Designing a minibinder against a Leptolyngbyaceae SH3 domain-containing protein

Our target is an SH3 domain-containing protein from an unclassified member of the Leptolyngbyaceae, and we may be looking at just one domain of it. Its site combines helices, strands and loops, with exposed aromatic side chains lying among charged ones.

Here is the target: MKIFQSAAPIAGLWGLFLLLNNSFSTGEKAIAAAPVRQQCQLVEQSASISRSQLSRLYHIAPGNSTSAMRSLLGLPYCFVGSVEYFPANFDDSGTWIAVRYNRRGRYVGYDFSFNN

And here is our starting binder, 72 residues forming two helices joined by a loop: SEEELEALIEAVKAIIERLADDLEFMKDFYALMERKPGGTSEKSRRDFKEQVPKQARRLEEVKAALAALEAQ

Predicted structure:
């Protein structure tokens, strides 16, 4: 027995289905949000940054090695040049975190990247 | 069925709890960046700030959906 069939209040159920579809947004829904999706080289489809990882990233000083950043964040979802992209798993509107490195492979900072 | 409706309601309540936790984290994280920007740019911080009300609006939409389900 489908609940939707027996209790079809229009706006509530429709809104719920839209929001439920958004609630499994860890990476897949962010596909359209990635600012350079066509040119971003895919590495790890299950990559994400959690709330705790972002809090720790905030405290990381520039100059840390790629291996240090990898141990904190894991593999990126994709990269473009020296910028690695990770979808946030705490924002259903498709926030990405762009982790930037210089030419020597040293962390220089991060930015948020969105659909705009 | 009534069992399926109750299961859906419980699932929606869990989603509301998660969205509320995420929203509170985003507010706290923005406040942190405003005091000390860290390694992120001013534009990036401004863009993050704009996501907070979007997450809040999504939470309110799910709460409204729950209210509609409970009115069954």
């Amino acid at each position: 027995m489908k609940i939707f069939q027996s209790a079809a209040p229009i706006a509530g159920l429709w809104g719920l289905f839209l929001l439920l579809n958004n609630s499994f947004s860890t990476g897949e829904k962010a596909i359209a949000a990635a600012p350079v999706r066509q040119q971003c080289q895919l590495v790890e489809q299950s990559a994400s940054i959690s709330r705790s990882q972002l809090s720790r990233l905030y405290h990381i000083a520039p100059g840390n090695s790629t291996s240090a950043m990898r141990s904190l964040l894991g593999l990126p979802y994709c990269f473009v040049g020296s910028v690695e992209y990770f979808p946030a798993n705490f924002d259903d509107s498709g926030t990405w975190i762009a982790v930037r490195y210089n030419r020597r492979g040293r962390y220089v900072g991060y930015d948020f990247s969105f659909n705009n | 069925s009534e069992e399926e409706l109750e299961a859906l309601i419980e699932a929606v309540k869990a989603i509301i709890e998660r969205l509320a936790d995420d929203l509170e984290f985003m507010k706290d994280f923005y406040a942190l960046m405003e005091r000390k920007p860290g390694g992120t740019s001013e534009k990036s911080r401004r863009d993050f700030k704009e996501q907070v009300p979007k997450q809040a609006r999504r939470l309110e939409e799910v709460k409204a959906a729950l209210a509609a389900l409970e009115a069954q």

All the structures and binding effects that follow come from computation rather than experiment. A script picks each edit and applies it to the baseline, our leading design at that moment.

At the outset, the binder's first helix lies across the target's R51, L54, Y58 and F90. Its loop runs alongside the target's Y110 and D111, and its second helix reaches the target's F112, F114 and D92.

We begin in the binder's second helix. Provided Q55E is present, the grip on the target is predicted to stay about the same. The glutamine hydrogen-bonds to the backbone of the target's D92, while the glutamate loses that bond and sits near the negative D91. That sounds costly, but binder F48 gains contact with target F114, which may compensate. We keep the glutamine.

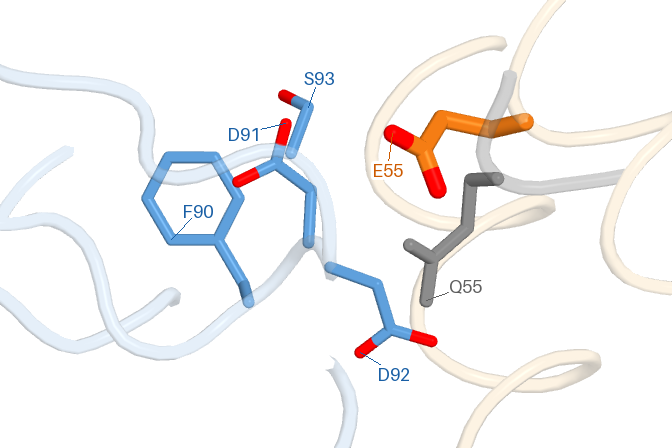
Q55E near the target's F90, D91, D92 and S93, with the old side chain in gray, the new one in orange and target residues in blue. In every panel, a dashed line is a polar contact in that particular model; the text counts only contacts that most of the models share.

Next, K36Y on the target: probable impairment, and a large one. This loop lysine makes a backbone hydrogen bond to the target's Y58. With tyrosine, the binder has no reliably modelled position, so we can only guess that the loop cannot accommodate a bulky ring here. The lysine stays.

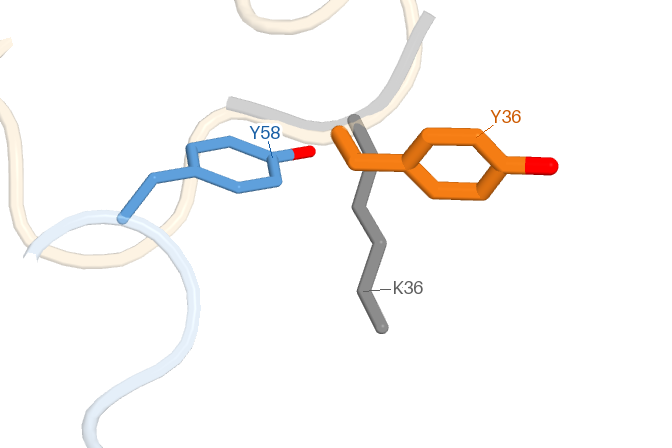
K36Y beside the target's Y58.

The S44R mutant is expected to lose affinity for the target. Serine, early in the second helix, sits against the target's D111 and hydrogen-bonds to the F112 backbone. Arginine instead bonds to the target's Y110 backbone and leans on Y110 and F112, while binder K36, T40 and S41 all lose contacts. The long side chain seems to unseat the loop, and we set it aside.

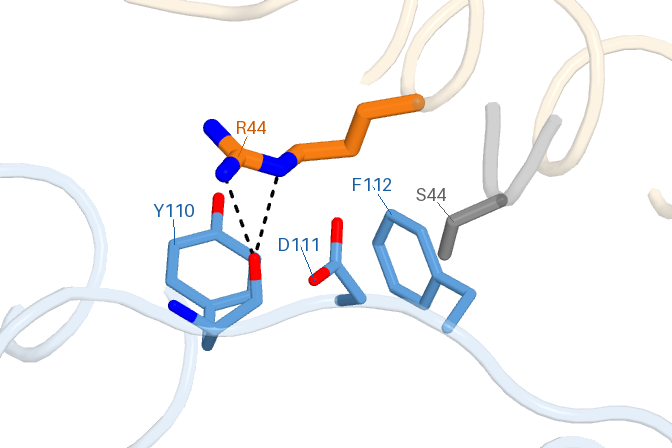
S44R with the target's Y110, D111 and F112.

Q72M has little effect on predicted binding. This is the binder's last residue, where glutamine grazes the target's P9 and methionine settles against L13. A greasy contact at a presumably mobile chain end appears to be worth little, so the baseline stands.

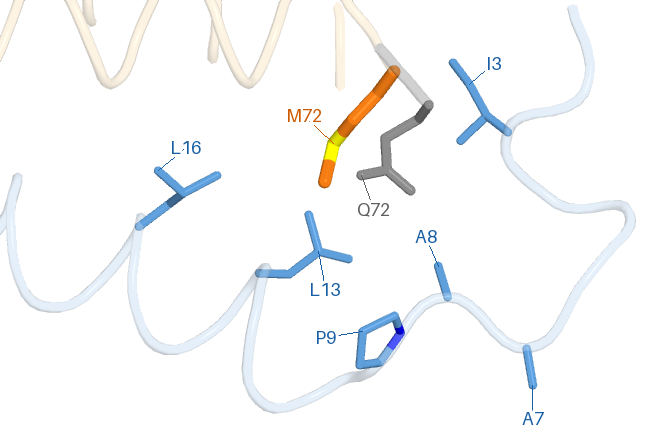
Q72M near the target's P9, L13 and L16.

When T40V is introduced, the modelled complex is tighter. Threonine in the binder's loop rests on the target's Y110, and valine reaches both Y110 and F112. Swapping a hydroxyl for a methyl keeps the branched shape and plausibly suits these aromatic neighbours better. Elsewhere, binder L32 gains a backbone hydrogen bond to target Y58 and F48 meets target F114, although binder M26, S41 and Q55 give up contacts. This mutant becomes our baseline.

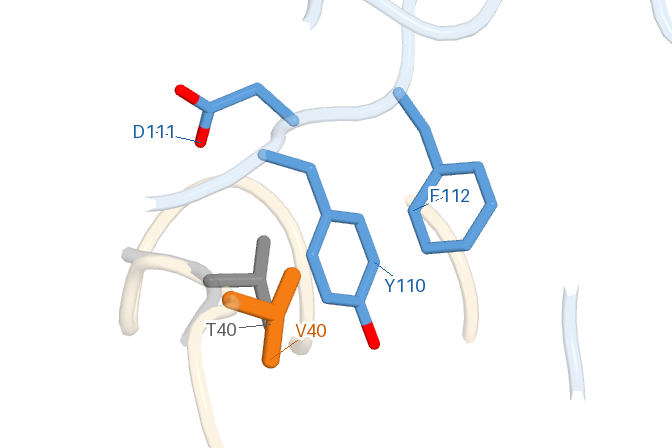
T40V with the target's Y110, D111 and F112.

Judged against that baseline, the L32E mutant's predicted hold is far looser. The leucine, late in the first helix, lies against the target's Y58 and bonds to it through the backbone. Glutamate leaves us without a trustworthy bound structure. Putting a charge where a hydrocarbon covers an aromatic ring is a likely cause, and we retain the leucine.

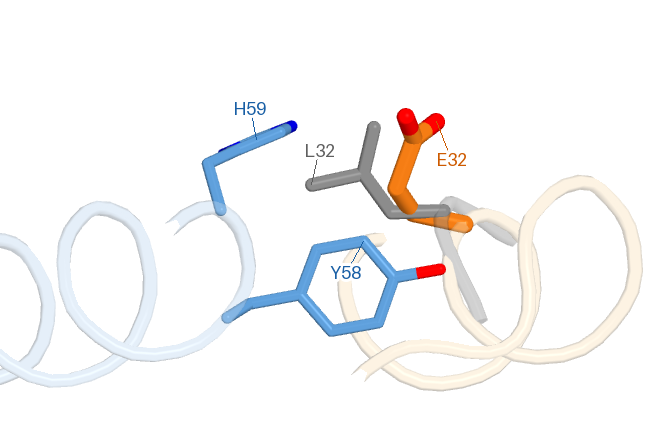
L32E near the target's Y58 and H59.

Provided I15K is present, the binder's hold should tighten, according to the prediction. In the current baseline, this first-helix isoleucine touches the target's F24. Lysine lies along the target's S23 and forms a salt bridge with D92, so the benefit probably comes from bringing a flexible positive charge to an acidic loop. We carry K15 forward along with V40.

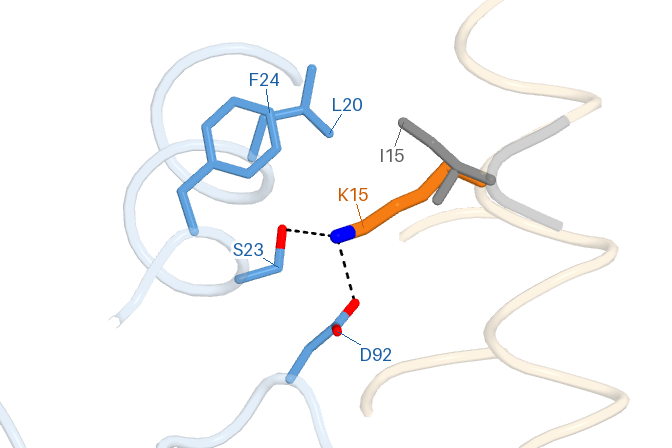
I15K with the target's L20, S23, F24 and D92.

Back in the binder's loop, S41T on the target: probable impairment. Serine hydrogen-bonds to the target's D111, and threonine keeps that bond while also pressing against the aspartate. The contacts don't explain the loss, though the extra methyl may constrain the loop. We stay with serine.

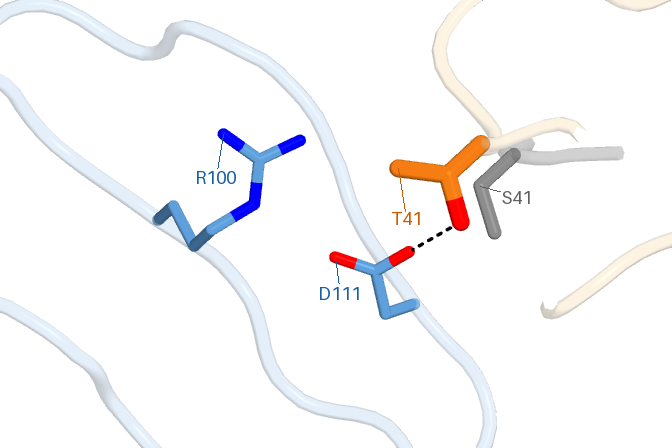
S41T near the target's R100 and D111.

The G38R mutant is predicted to lose affinity. The loop glycine only brushes the target's Y58, whereas arginine lies against it and makes a hydrogen bond. Binder D21 and M26 gain contacts too. But binder L32 loses its bond to target Y58, S44 its bond to D111, and F48 its contact with F114. Perhaps the loop needs glycine's backbone freedom to seat its neighbours. The baseline is unchanged.

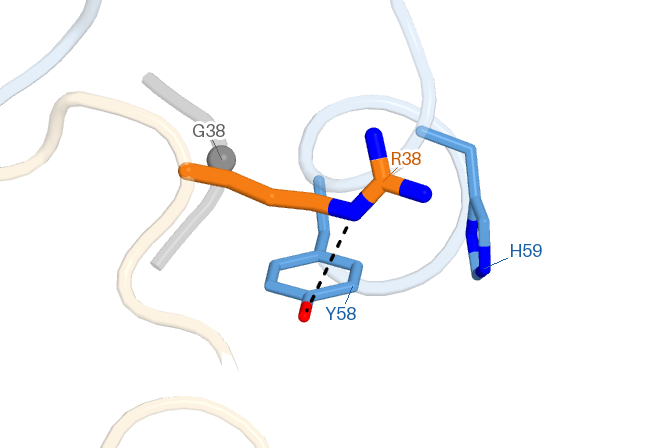
G38R beside the target's Y58 and H59.

M33L makes no clear difference to computed binding. Methionine, at the end of the first helix, spans the target's Y58 and F112. Leucine reaches only Y58, and binder A65 parts from target L16. A shorter hydrophobic side chain seems adequate, but gives us no reason to switch.

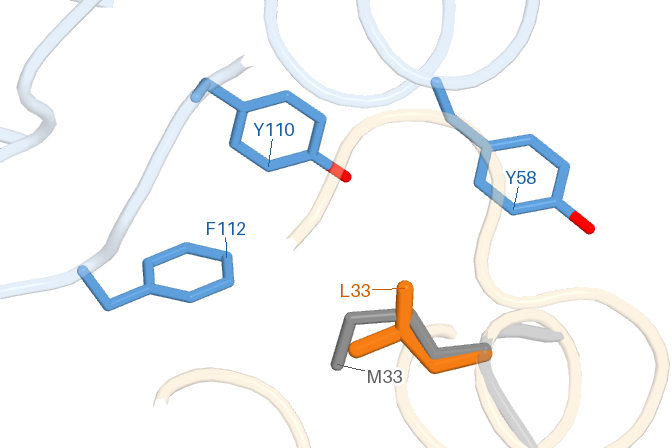
M33L with the target's Y58, Y110 and F112.

When Q51H is introduced, the complex is predicted to be tighter. Glutamine in the second helix rests against the target's F114. Histidine preserves that contact and adds a hydrogen bond to the target's D91, so its polar ring may be serving an aromatic and an acidic partner at once. Binder M26 also picks up target F90 and D91, while A65 leaves target L16. H51 joins the baseline.

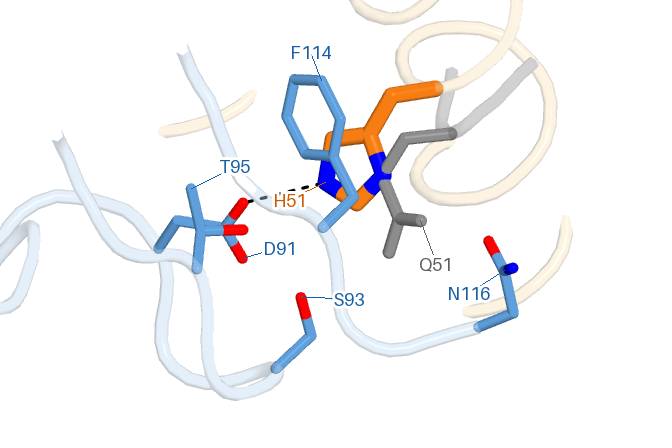
Q51H with the target's D91, F114 and N116.

Against this baseline, the P37A mutant's modelled hold is neither firmer nor looser. The loop proline skims the target's Y58 and Y110, alanine skims only Y58, and binder H51 nestles against target D91. Apparently the loop can do without proline's rigidity here. We leave P37 in place.

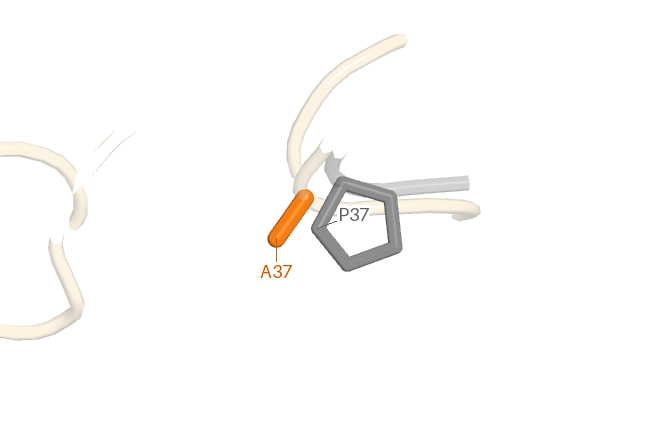
P37A, with no target residue close enough to be drawn.

Provided R18L is present, we expect the binder's grip to remain much as it is. This first-helix arginine formed a salt bridge with the target's D92 in the starting design, but it has no lasting partner in the current baseline. Neither does leucine, so there seems little to gain or lose, and we don't adopt it.

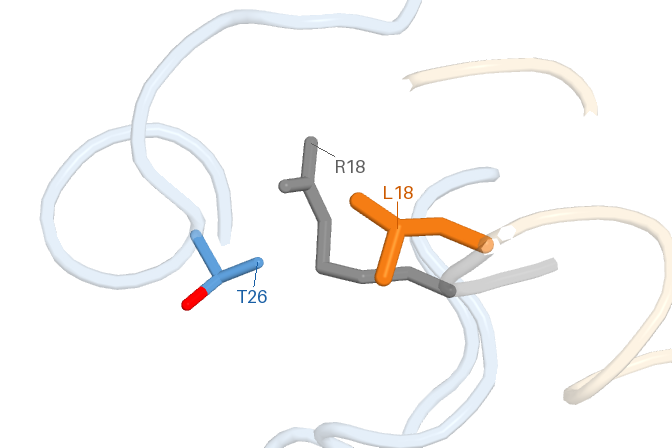
R18L near the target's T26.

L32I on the target: probably a wash. Isoleucine still covers the target's Y58, although leucine's backbone hydrogen bond goes. Set beside the glutamate mutant, this suggests that hydrophobic character matters more here than exact shape or that bond. We continue with leucine.

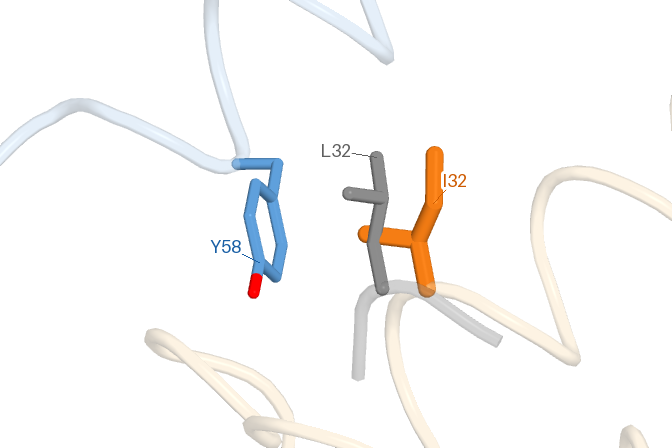
L32I beside the target's Y58.

The R58I mutant is predicted to keep roughly the baseline's affinity. The binder's second-helix arginine forms a salt bridge with the target's D92, while isoleucine merely grazes N22. Notice that binder R18 now pairs with target D92, which may cushion the loss, even as binder D22 comes near that same negative charge. Binder E61 also meets target L18. We retain R58.

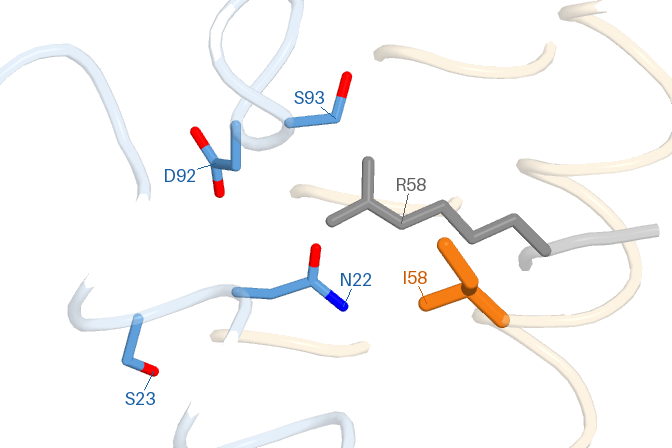
R58I with the target's N22, S23, D92 and S93.

F48Y leaves predicted binding essentially unchanged. Either ring, projecting from the second helix, lies against the target's F112 and F114. Binder S44 loses its hydrogen bond to target D111, without an evident penalty. The shared aromatic surface is probably what counts, and phenylalanine stays.

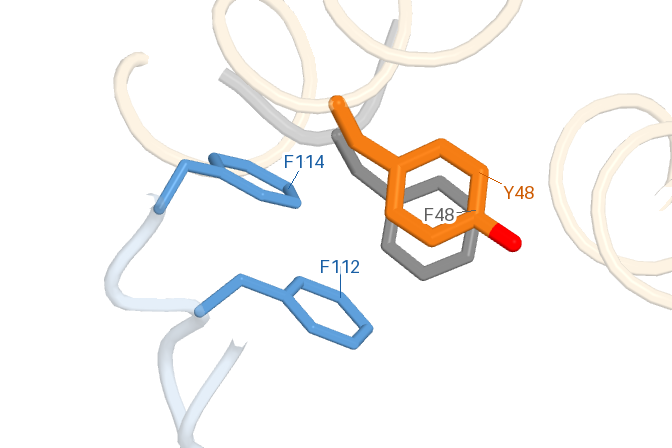
F48Y with the target's F112 and F114.

When R18D is introduced, the computed complex is about as tight as before. Arginine has no persistent contact, and aspartate makes only a glancing one with the target's R51. With leucine and now a reversed charge both tolerated, this position looks peripheral in the present baseline, which we keep.

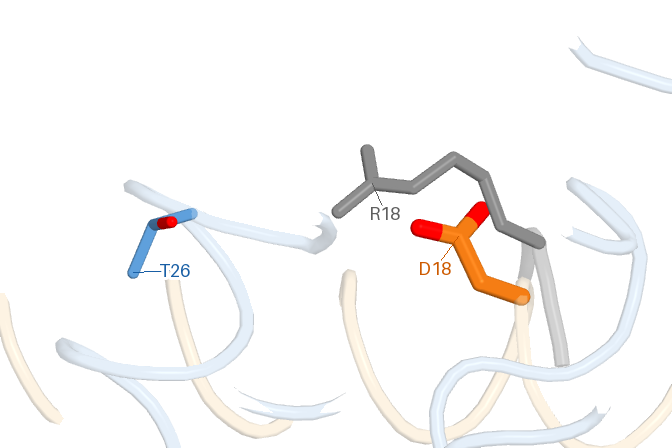
R18D near the target's T26.

Compared with the baseline, the V62L mutant's expected hold is much the same. Valine in the second helix is just within reach of the target's S23, and leucine just within reach of L20. Neither buries much surface against the target, it seems, so we pass on the edit.

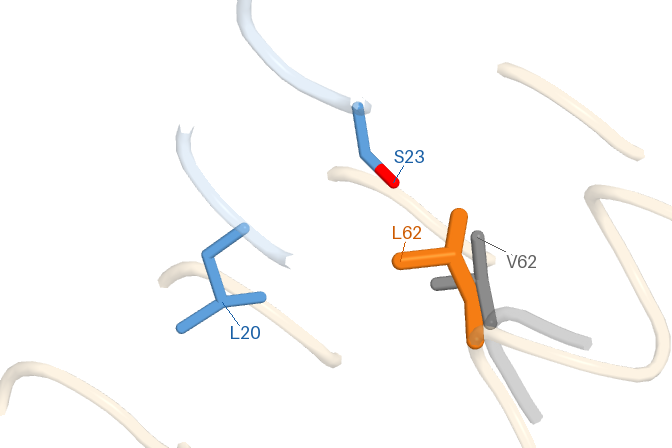
V62L near the target's L20 and S23.

Provided D22N is present, the predicted grip stays about level. The first-helix aspartate forms a salt bridge with the target's R51 and contacts F90. Asparagine hydrogen-bonds to R51 and to the F90 backbone, still touching F90, while binder R58 loses its bridge to target D92. Neutral hydrogen bonds appear able to stand in for the charge, but the baseline remains.

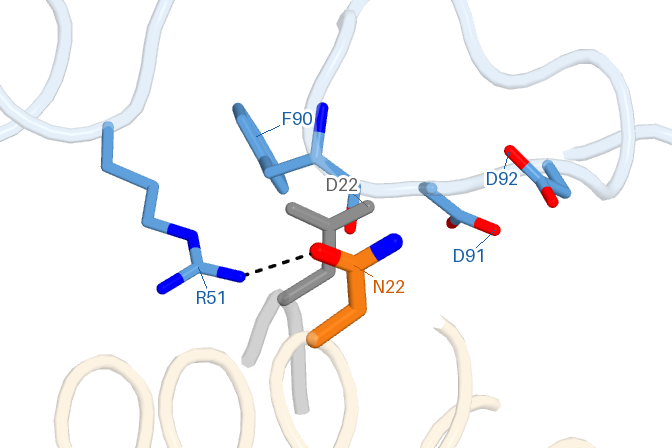
D22N with the target's R51, F90, D91 and D92.

That leaves our best design, which combines T40V, I15K and Q51H. It is predicted to bind far better than the starting design, with a confidently modelled interface.

Its sequence is: SEEELEALIEAVKAKIERLADDLEFMKDFYALMERKPGGVSEKSRRDFKEHVPKQARRLEEVKAALAALEAQ

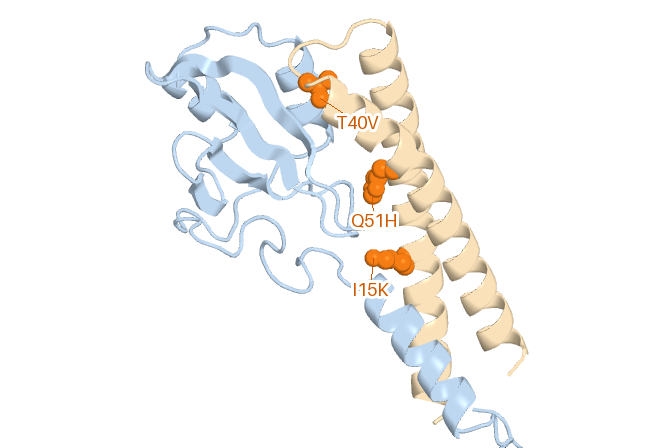
The whole final complex, with the target in pale blue, the binder in pale orange and the side chains that differ from the start as orange spheres.

So what does this target want? The predictions favor hydrophobic cover for its aromatic residues: binder L32 and M33 around the target's Y58, V40 against Y110 and F112, and F48 against F112 and F114. Similar side chains are tolerated at binder positions 32, 33 and 48. Binder F25, M26 and F29 extend this surface over the target's L54 and F90, though we have not tested them.

Around that core, the predictions favor well-placed polar partners: lysine at binder position 15 for the target's D92, histidine at 51 for D91 and F114, small serines at 41 and 44 for D111, and aspartate or asparagine at 22 for R51. The single edits tried at binder positions 18, 37, 55, 58, 62 and 72 matter little. What the predictions warn against is a negative charge at binder position 32, a ring at 36, and extra bulk at 38, 41 or 44, even when the larger side chain makes new contacts of its own.